User: The target is a universal stress protein from Hyphomicrobiales: MQILAATDFSTRSYRALRRAGLLARACGAELSLVHVVDDDQPPDLVAIETREAERILAEQIAAMAELQSLRSRPMVIVGDPFDGILRTATAVQADLIVRGRTANSFCRMSSSGRQSSA

The starting design is an 85-residue minibinder: LRRFLRRFLRSIRRFIRRFRRRFPIFRGARVFARSYGDYDVLELDLGDVEYYILLRPDPTERDLIIGARIAVEVLLVELRPRRSR

Co-folded model of the target and the binder:
Amino acid sequence: MQILAATDFSTRSYRALRRAGLLARACGAELSLVHVVDDDQPPDLVAIETREAERILAEQIAAMAELQSLRSRPMVIVGDPFDGILRTATAVQADLIVRGRTANSFCRMSSSGRQSSA
Amino acid sequence: LRRFLRRFLRSIRRFIRRFRRRFPIFRGARVFARSYGDYDVLELDLGDVEYYILLRPDPTERDLIIGARIAVEVLLVELRPRRSR
């Protein structure tokens, strides 16, 4: 079983990473962690953000008690955040995606234009 | 096969409804089913954290049992006391 946790380094994303760690222990699952650097910006800024994201992600993994006994696979990729998460989920054959809630939820990024809550 | 997905969803929604009655912390919990490309996805929106259970095309009954187990474990993890802030 494969769990993919996505983070934008927000407080809600930090909670999502902790939840993913607890779930990986409970399920005996492998854990992958992804941050997507948005590629809609100058290439030199993308390169700086990628290096900083790798450092921040490593620091958060080291600081989280929920991740201390796990082998986790950190990944930083460049692309569209929504598409990047889905492509990563396919690449690792994820059974579950975990992420912190944002103003634009995962379902709102679909092409439907309508959000169904009921 | 899509009949299995609808039955699976109905069962999960019923379970979550019972869970919300017992644990007010899940009062705003929502469950959706959507298709993304080749995947059927069960989305669990439990407040601060969103969970997306991915079902491959043409899922077996075993795949649905695994998906249901994941949904149960998600709810149990969300109940655990945790360091806040």

How does it sit on the target?

Expert: Its third strand pairs with the target's backbone at D95, I97 and R99, while its second helix lies against target R19, L22, L23 and L96. All structures and binding outcomes here are computed predictions, not measurements.

User: The first round is Y36R+E73G. Binder Y36 rests on target F82 and F106, and binder E73 on target C27. What happens?

Expert: The modelled interaction gets much weaker. The arginine keeps only target F82, and the glycine just grazes target L23. Lost aromatic packing or a more flexible helix could be responsible. The starting design remains the parent sequence.

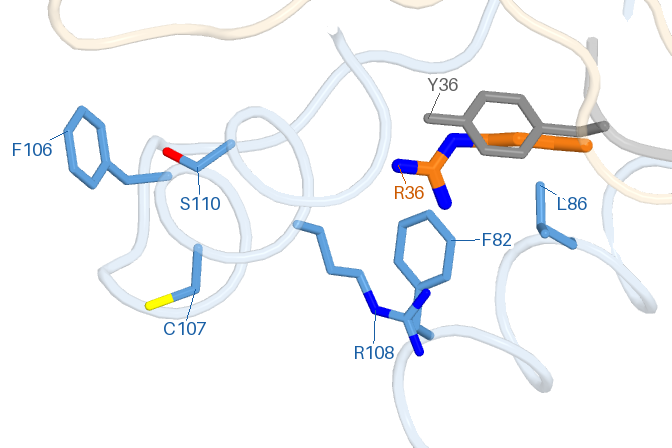
Y36R is shown near target F82 and F106, with the old side chain gray, the new one orange and target residues blue. In every panel, a dashed line is a polar contact in that particular model; the description keeps to bonds found in a majority of the models.

User: What about P81M? This proline in the second helix has no steady target contact.

Expert: It scores above the parent sequence and is carried forward. Methionine reaches target R18, R19 and L22, probably adding nonpolar packing against the leucine and the arginine stems.

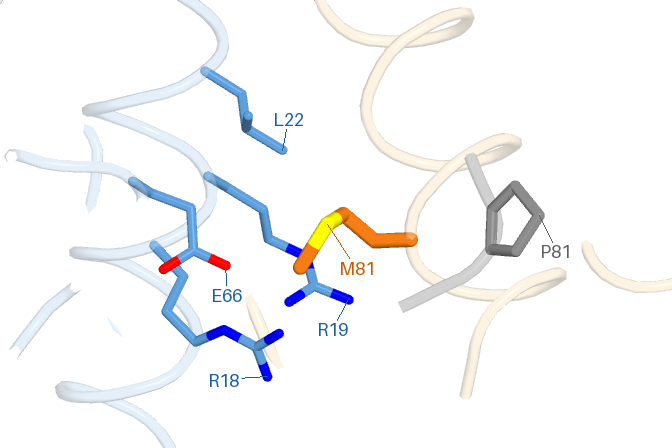
P81M is shown near target R18, R19 and L22, with the old binder overlaid on the new pose.

User: On the third strand, binder Y51 lies against target L23, L96 and V98. How does Y51E fare?

Expert: Predicted binding is far weaker. Glutamate forms a salt bridge with target R19 but loses L23, and binder D48 loses its bridge to target R12. A charge seems a poor substitute for a ring on this largely nonpolar patch.

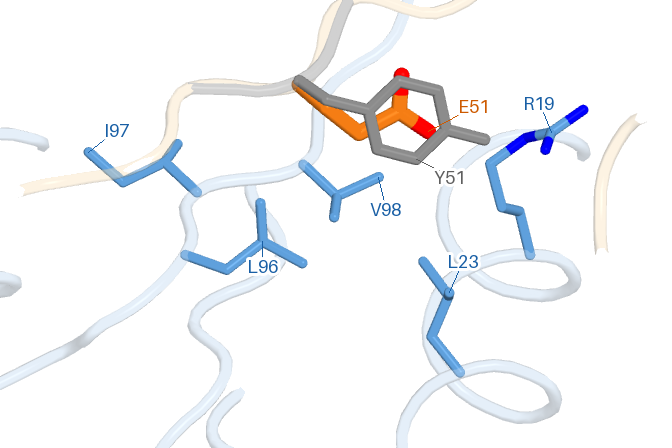
Y51E is shown with target R19, L23, L96 and V98.

User: And R30L+Y39F+R56M+I70L? Binder R30 and Y39 graze target Q115 and T90 respectively, loop residue R56 pairs with target D95, and helix residue I70 touches target M1, D95 and L96.

Expert: The combination scores below the parent sequence. Leucine keeps isoleucine's partners and phenylalanine settles on target T90, but binder L30 and M56 make no steady contact. The lost salt bridge may matter, though no mutation is isolated.

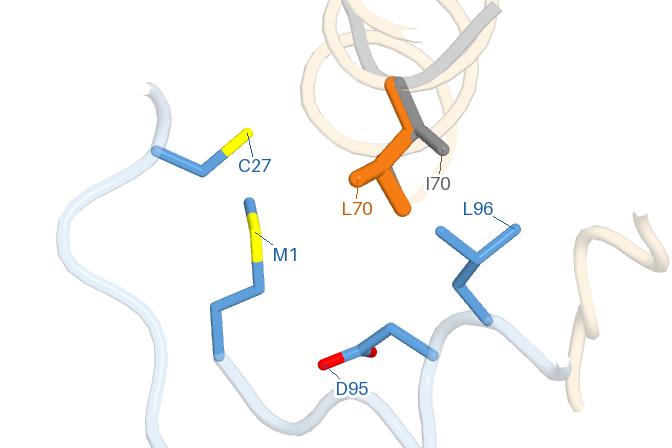
I70L is shown beside target M1, D95 and L96.

User: What does V31Q+R34I+Y39H+Y52W do? In the binder's sheet, V31 has no steady partner, R34 hydrogen-bonds to target C107, Y39 brushes target T90, and Y52 touches target I97, R99, F106 and C107.

Expert: The modelled interaction weakens. Tryptophan gains target F82 and isoleucine meets target F106, but both positions lose C107, which may outweigh the gains. Contacts at the other two positions are unchanged.

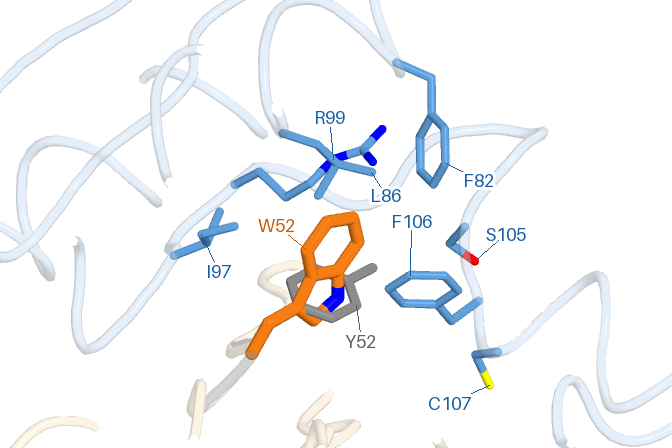
Y52W is shown among target F82, I97, R99 and F106.

User: Binder E50 pairs with the backbone of target R99 and forms a salt bridge with target R101. What about E50Q?

Expert: It scores about level with the parent sequence and is not kept. Glutamine loses the salt bridge but preserves the backbone bond and the packing against target R101, so the charge appears dispensable here.

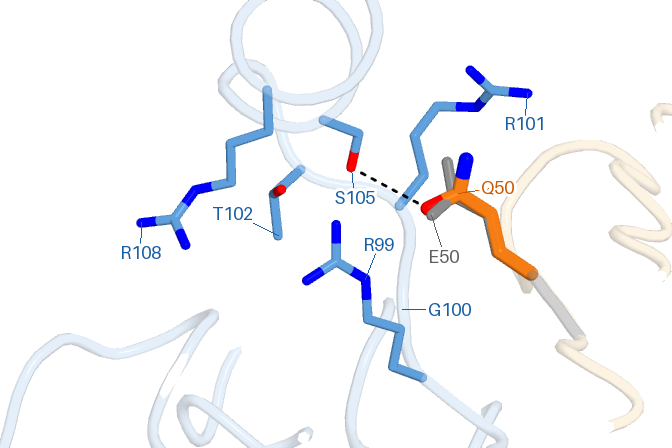
E50Q is shown beside target R99 and R101.

User: How about V31N+E43D+Y52W+R80F? Binder V31 has no steady contact, E43 touches target C107, Y52 covers the patch around target I97, and helix residue R80 skims target L22.

Expert: Predicted binding gets weaker. Phenylalanine rests on target L22, but aspartate loses C107, and tryptophan trades the old side-chain contacts for target F82. Binder N31 stays unengaged. Both rounds containing Y52W do worse, which suggests a poor fit without isolating it.

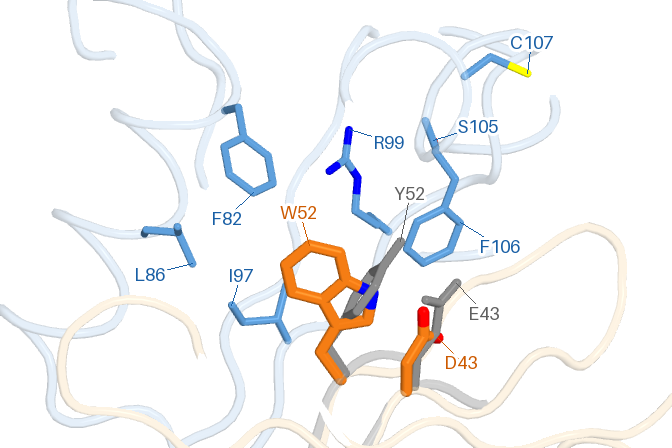
Y52W and E43D are shown with target F82, I97 and C107.

User: And I16V+E43Q? Binder I16, in the first helix, has no steady target contact, while E43, on the second strand, meets target C107.

Expert: The modelled interaction gets stronger, and this becomes the parent sequence. Valine stays off the target, glutamine only brushes target C107, and binder Y39 gains target L86. These contacts do not clearly explain the improvement.

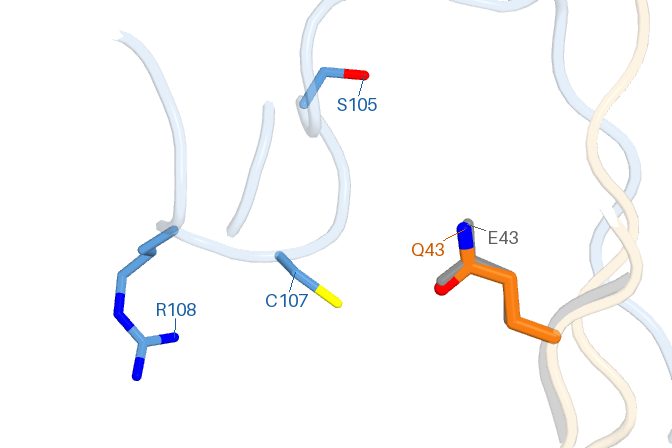
E43Q is shown near target S105, C107 and R108.

User: Binder V77, in the second helix, sits against target R19, L22 and L23. What comes of V77F?

Expert: It scores below the parent sequence. Phenylalanine touches the same residues, but binder D48 loses its salt bridges to target R12 and R15, and binder Y39 leaves target L86. The bulky ring may nudge the binder out of place.

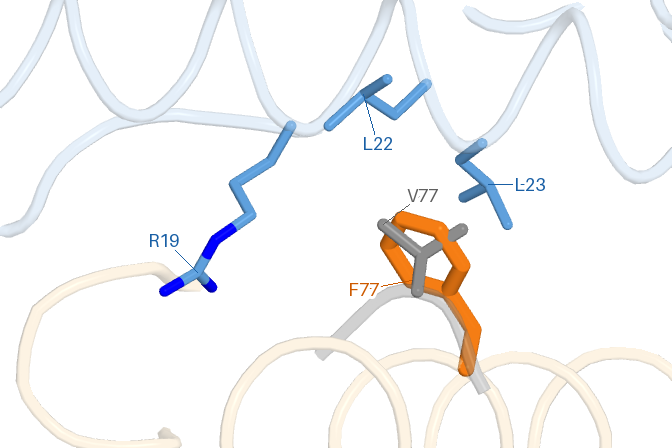
V77F is shown against target R19, L22 and L23.

User: What about L46I+Y52V+I66R+G67A? Binder L46 and G67 lack steady contacts, Y52 now touches target I97 and F106, and I66, in the second helix, grazes target M1.

Expert: This scores above the parent sequence, and all four mutations are kept. Valine retains the backbone bond and packing with target I97. Binder R66 takes over the salt bridge to target D95 from binder R56, and binder E50 gains one to target R99. Valine's preference for strands and the new charge pairs may both help, but the credit cannot be divided.

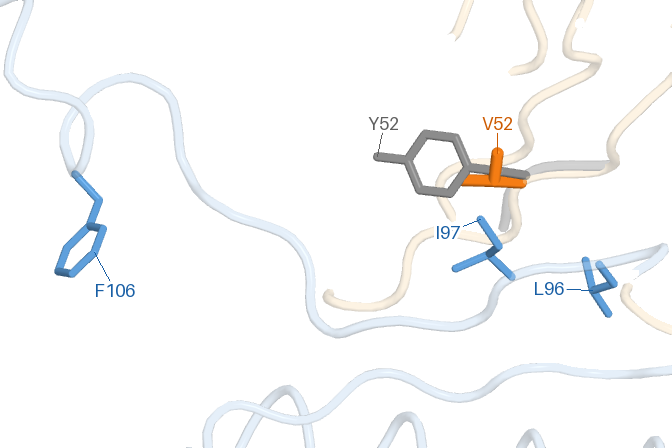
Y52V is shown with target L96, I97 and F106.

User: How does G37V+D48Y+Y51W+V77M fare? In the binder's loops, G37 skims target L86 and D48 contacts target R12, R15 and R101. Binder Y51 touches target R19, L23 and V98, and binder V77 meets target L22 and L23.

Expert: The predicted interaction becomes far weaker, and the binder shifts. The salt bridge to target R15 disappears, and binder Y36 lets go of target L86 and I97. Tryptophan and methionine keep their predecessors' partners, but four larger side chains together may crowd the interface.

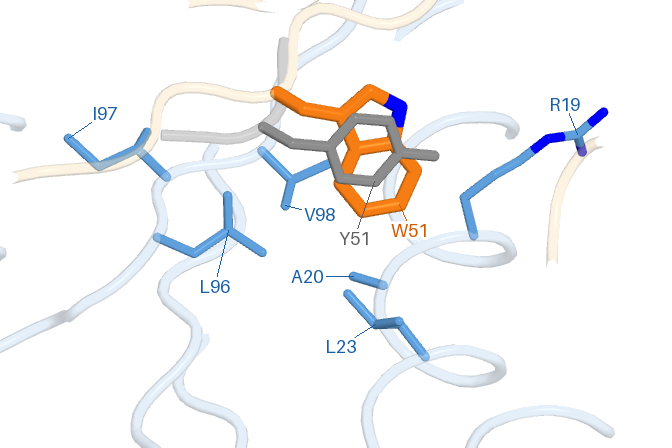
Y51W is shown among target R19, L23, L96 and V98.

User: In the second helix, binder V74 touches target L23 and binder E78 forms a salt bridge with target R19. What does V74L+E78P do?

Expert: Modelled binding weakens. Leucine still meets target L23, but proline loses the salt bridge. It may also distort the helix, which would fit binder V77 losing target L22.

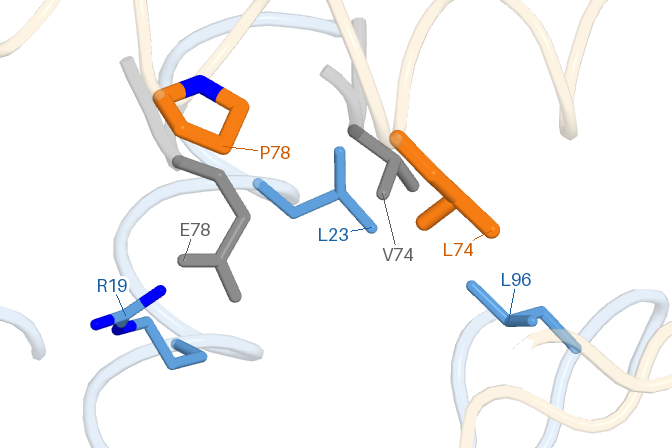
V74L and E78P are shown near target R19, L23 and L96.

User: And Y51L, replacing the ring that lies on target R19, L23 and V98?

Expert: It scores far below the parent sequence. Leucine touches target L96 and V98 but misses R19 and L23. Together with Y51E, this suggests that the site needs tyrosine's shape and reach, and that being nonpolar is not enough.

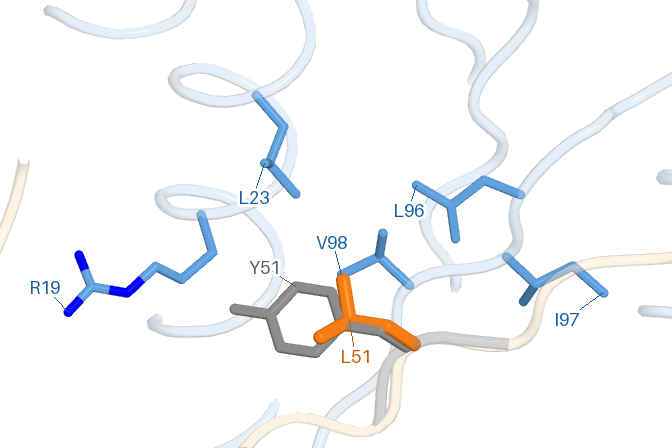
Y51L is shown with target R19, L23, L96 and V98.

User: What about V49T+I65R? Binder V49, on the third strand, touches target A16, while I65, in the second helix, has no steady partner.

Expert: The predicted interaction is essentially unchanged, so the parent sequence stays. Threonine, similar in shape to valine, keeps target A16 and adds R19. The new arginine finds no steady partner.

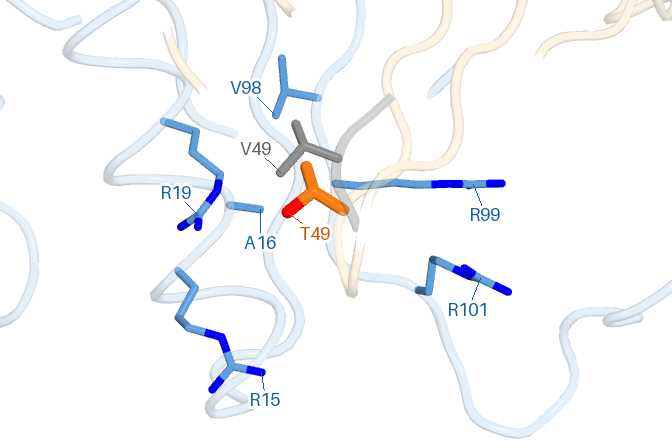
V49T is shown near target A16 and R19.

User: Binder D48 touches target R12, forms a salt bridge with R15 and bonds to the backbone of R101. How does D48E do?

Expert: It scores about the same and is not adopted. Glutamate keeps those contacts and adds a salt bridge to target R12, so either acid appears to serve.

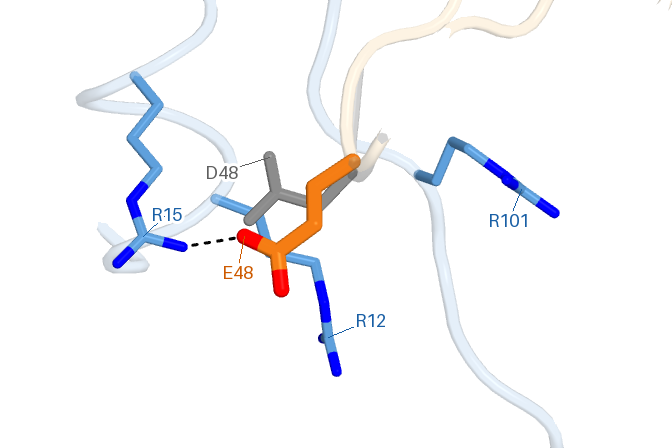
D48E is shown with target R12, R15 and R101.

User: And I65R alone, where the isoleucine has no steady target contact?

Expert: Modelled binding holds level, and the parent sequence is retained. Arginine also stays off the target, which probably explains the lack of effect.

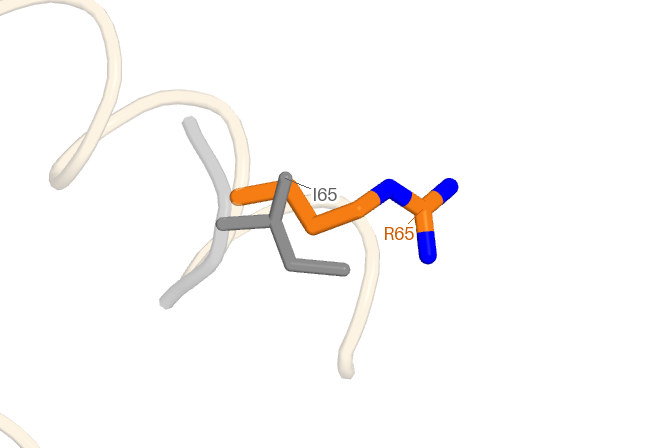
I65R is shown with no target residue close enough to draw.

User: Which design is best overall?

Expert: It carries I16V+E43Q+L46I+Y52V+I66R+G67A+P81M, scores far above the starting design and has a confidently predicted interface. Its sequence is: LRRFLRRFLRSIRRFVRRFRRRFPIFRGARVFARSYGDYDVLQLDIGDVEYVILLRPDPTERDLIRAARIAVEVLLVELRMRRSR

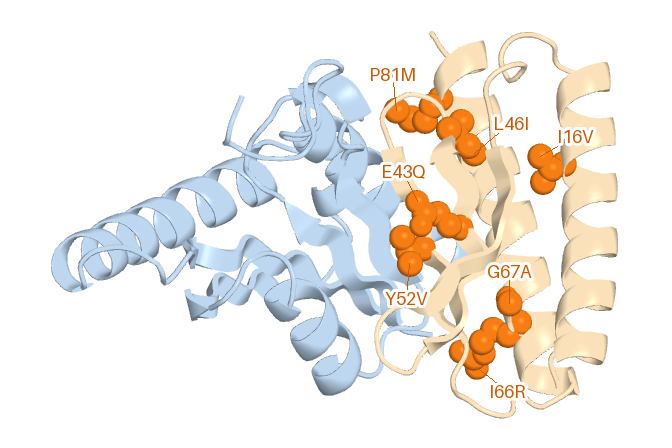
The final complex is shown with the target pale blue, the binder pale orange and side chains that differ from the start as orange spheres.

User: What does this target want from a binder?

Expert: The predictions favor a strand that pairs with the target's backbone from D95 to R101, through binder positions 48, 50, 52 and 54. Its clearest side-chain preference is tyrosine at 51, spanning target R19, L23 and V98, while compact valine suffices at 52. Nearby, binder Y36 and Y39 cover target L86.

Along the binder's helix, they favor nonpolar side chains: isoleucine at 70, valines at 74 and 77 against target L23, and methionine at 81, the only mutation shown to help on its own. Complementary charges border this packing, with binder acids at 48 and 78 facing target R15 and R19, and binder R66 facing target D95.

The predictions argue against replacing binder Y51 or putting phenylalanine at 77. Less certainly, because those mutations come in combinations, they disfavor tryptophan at 52 and helix-breaking glycine or proline at 73 and 78.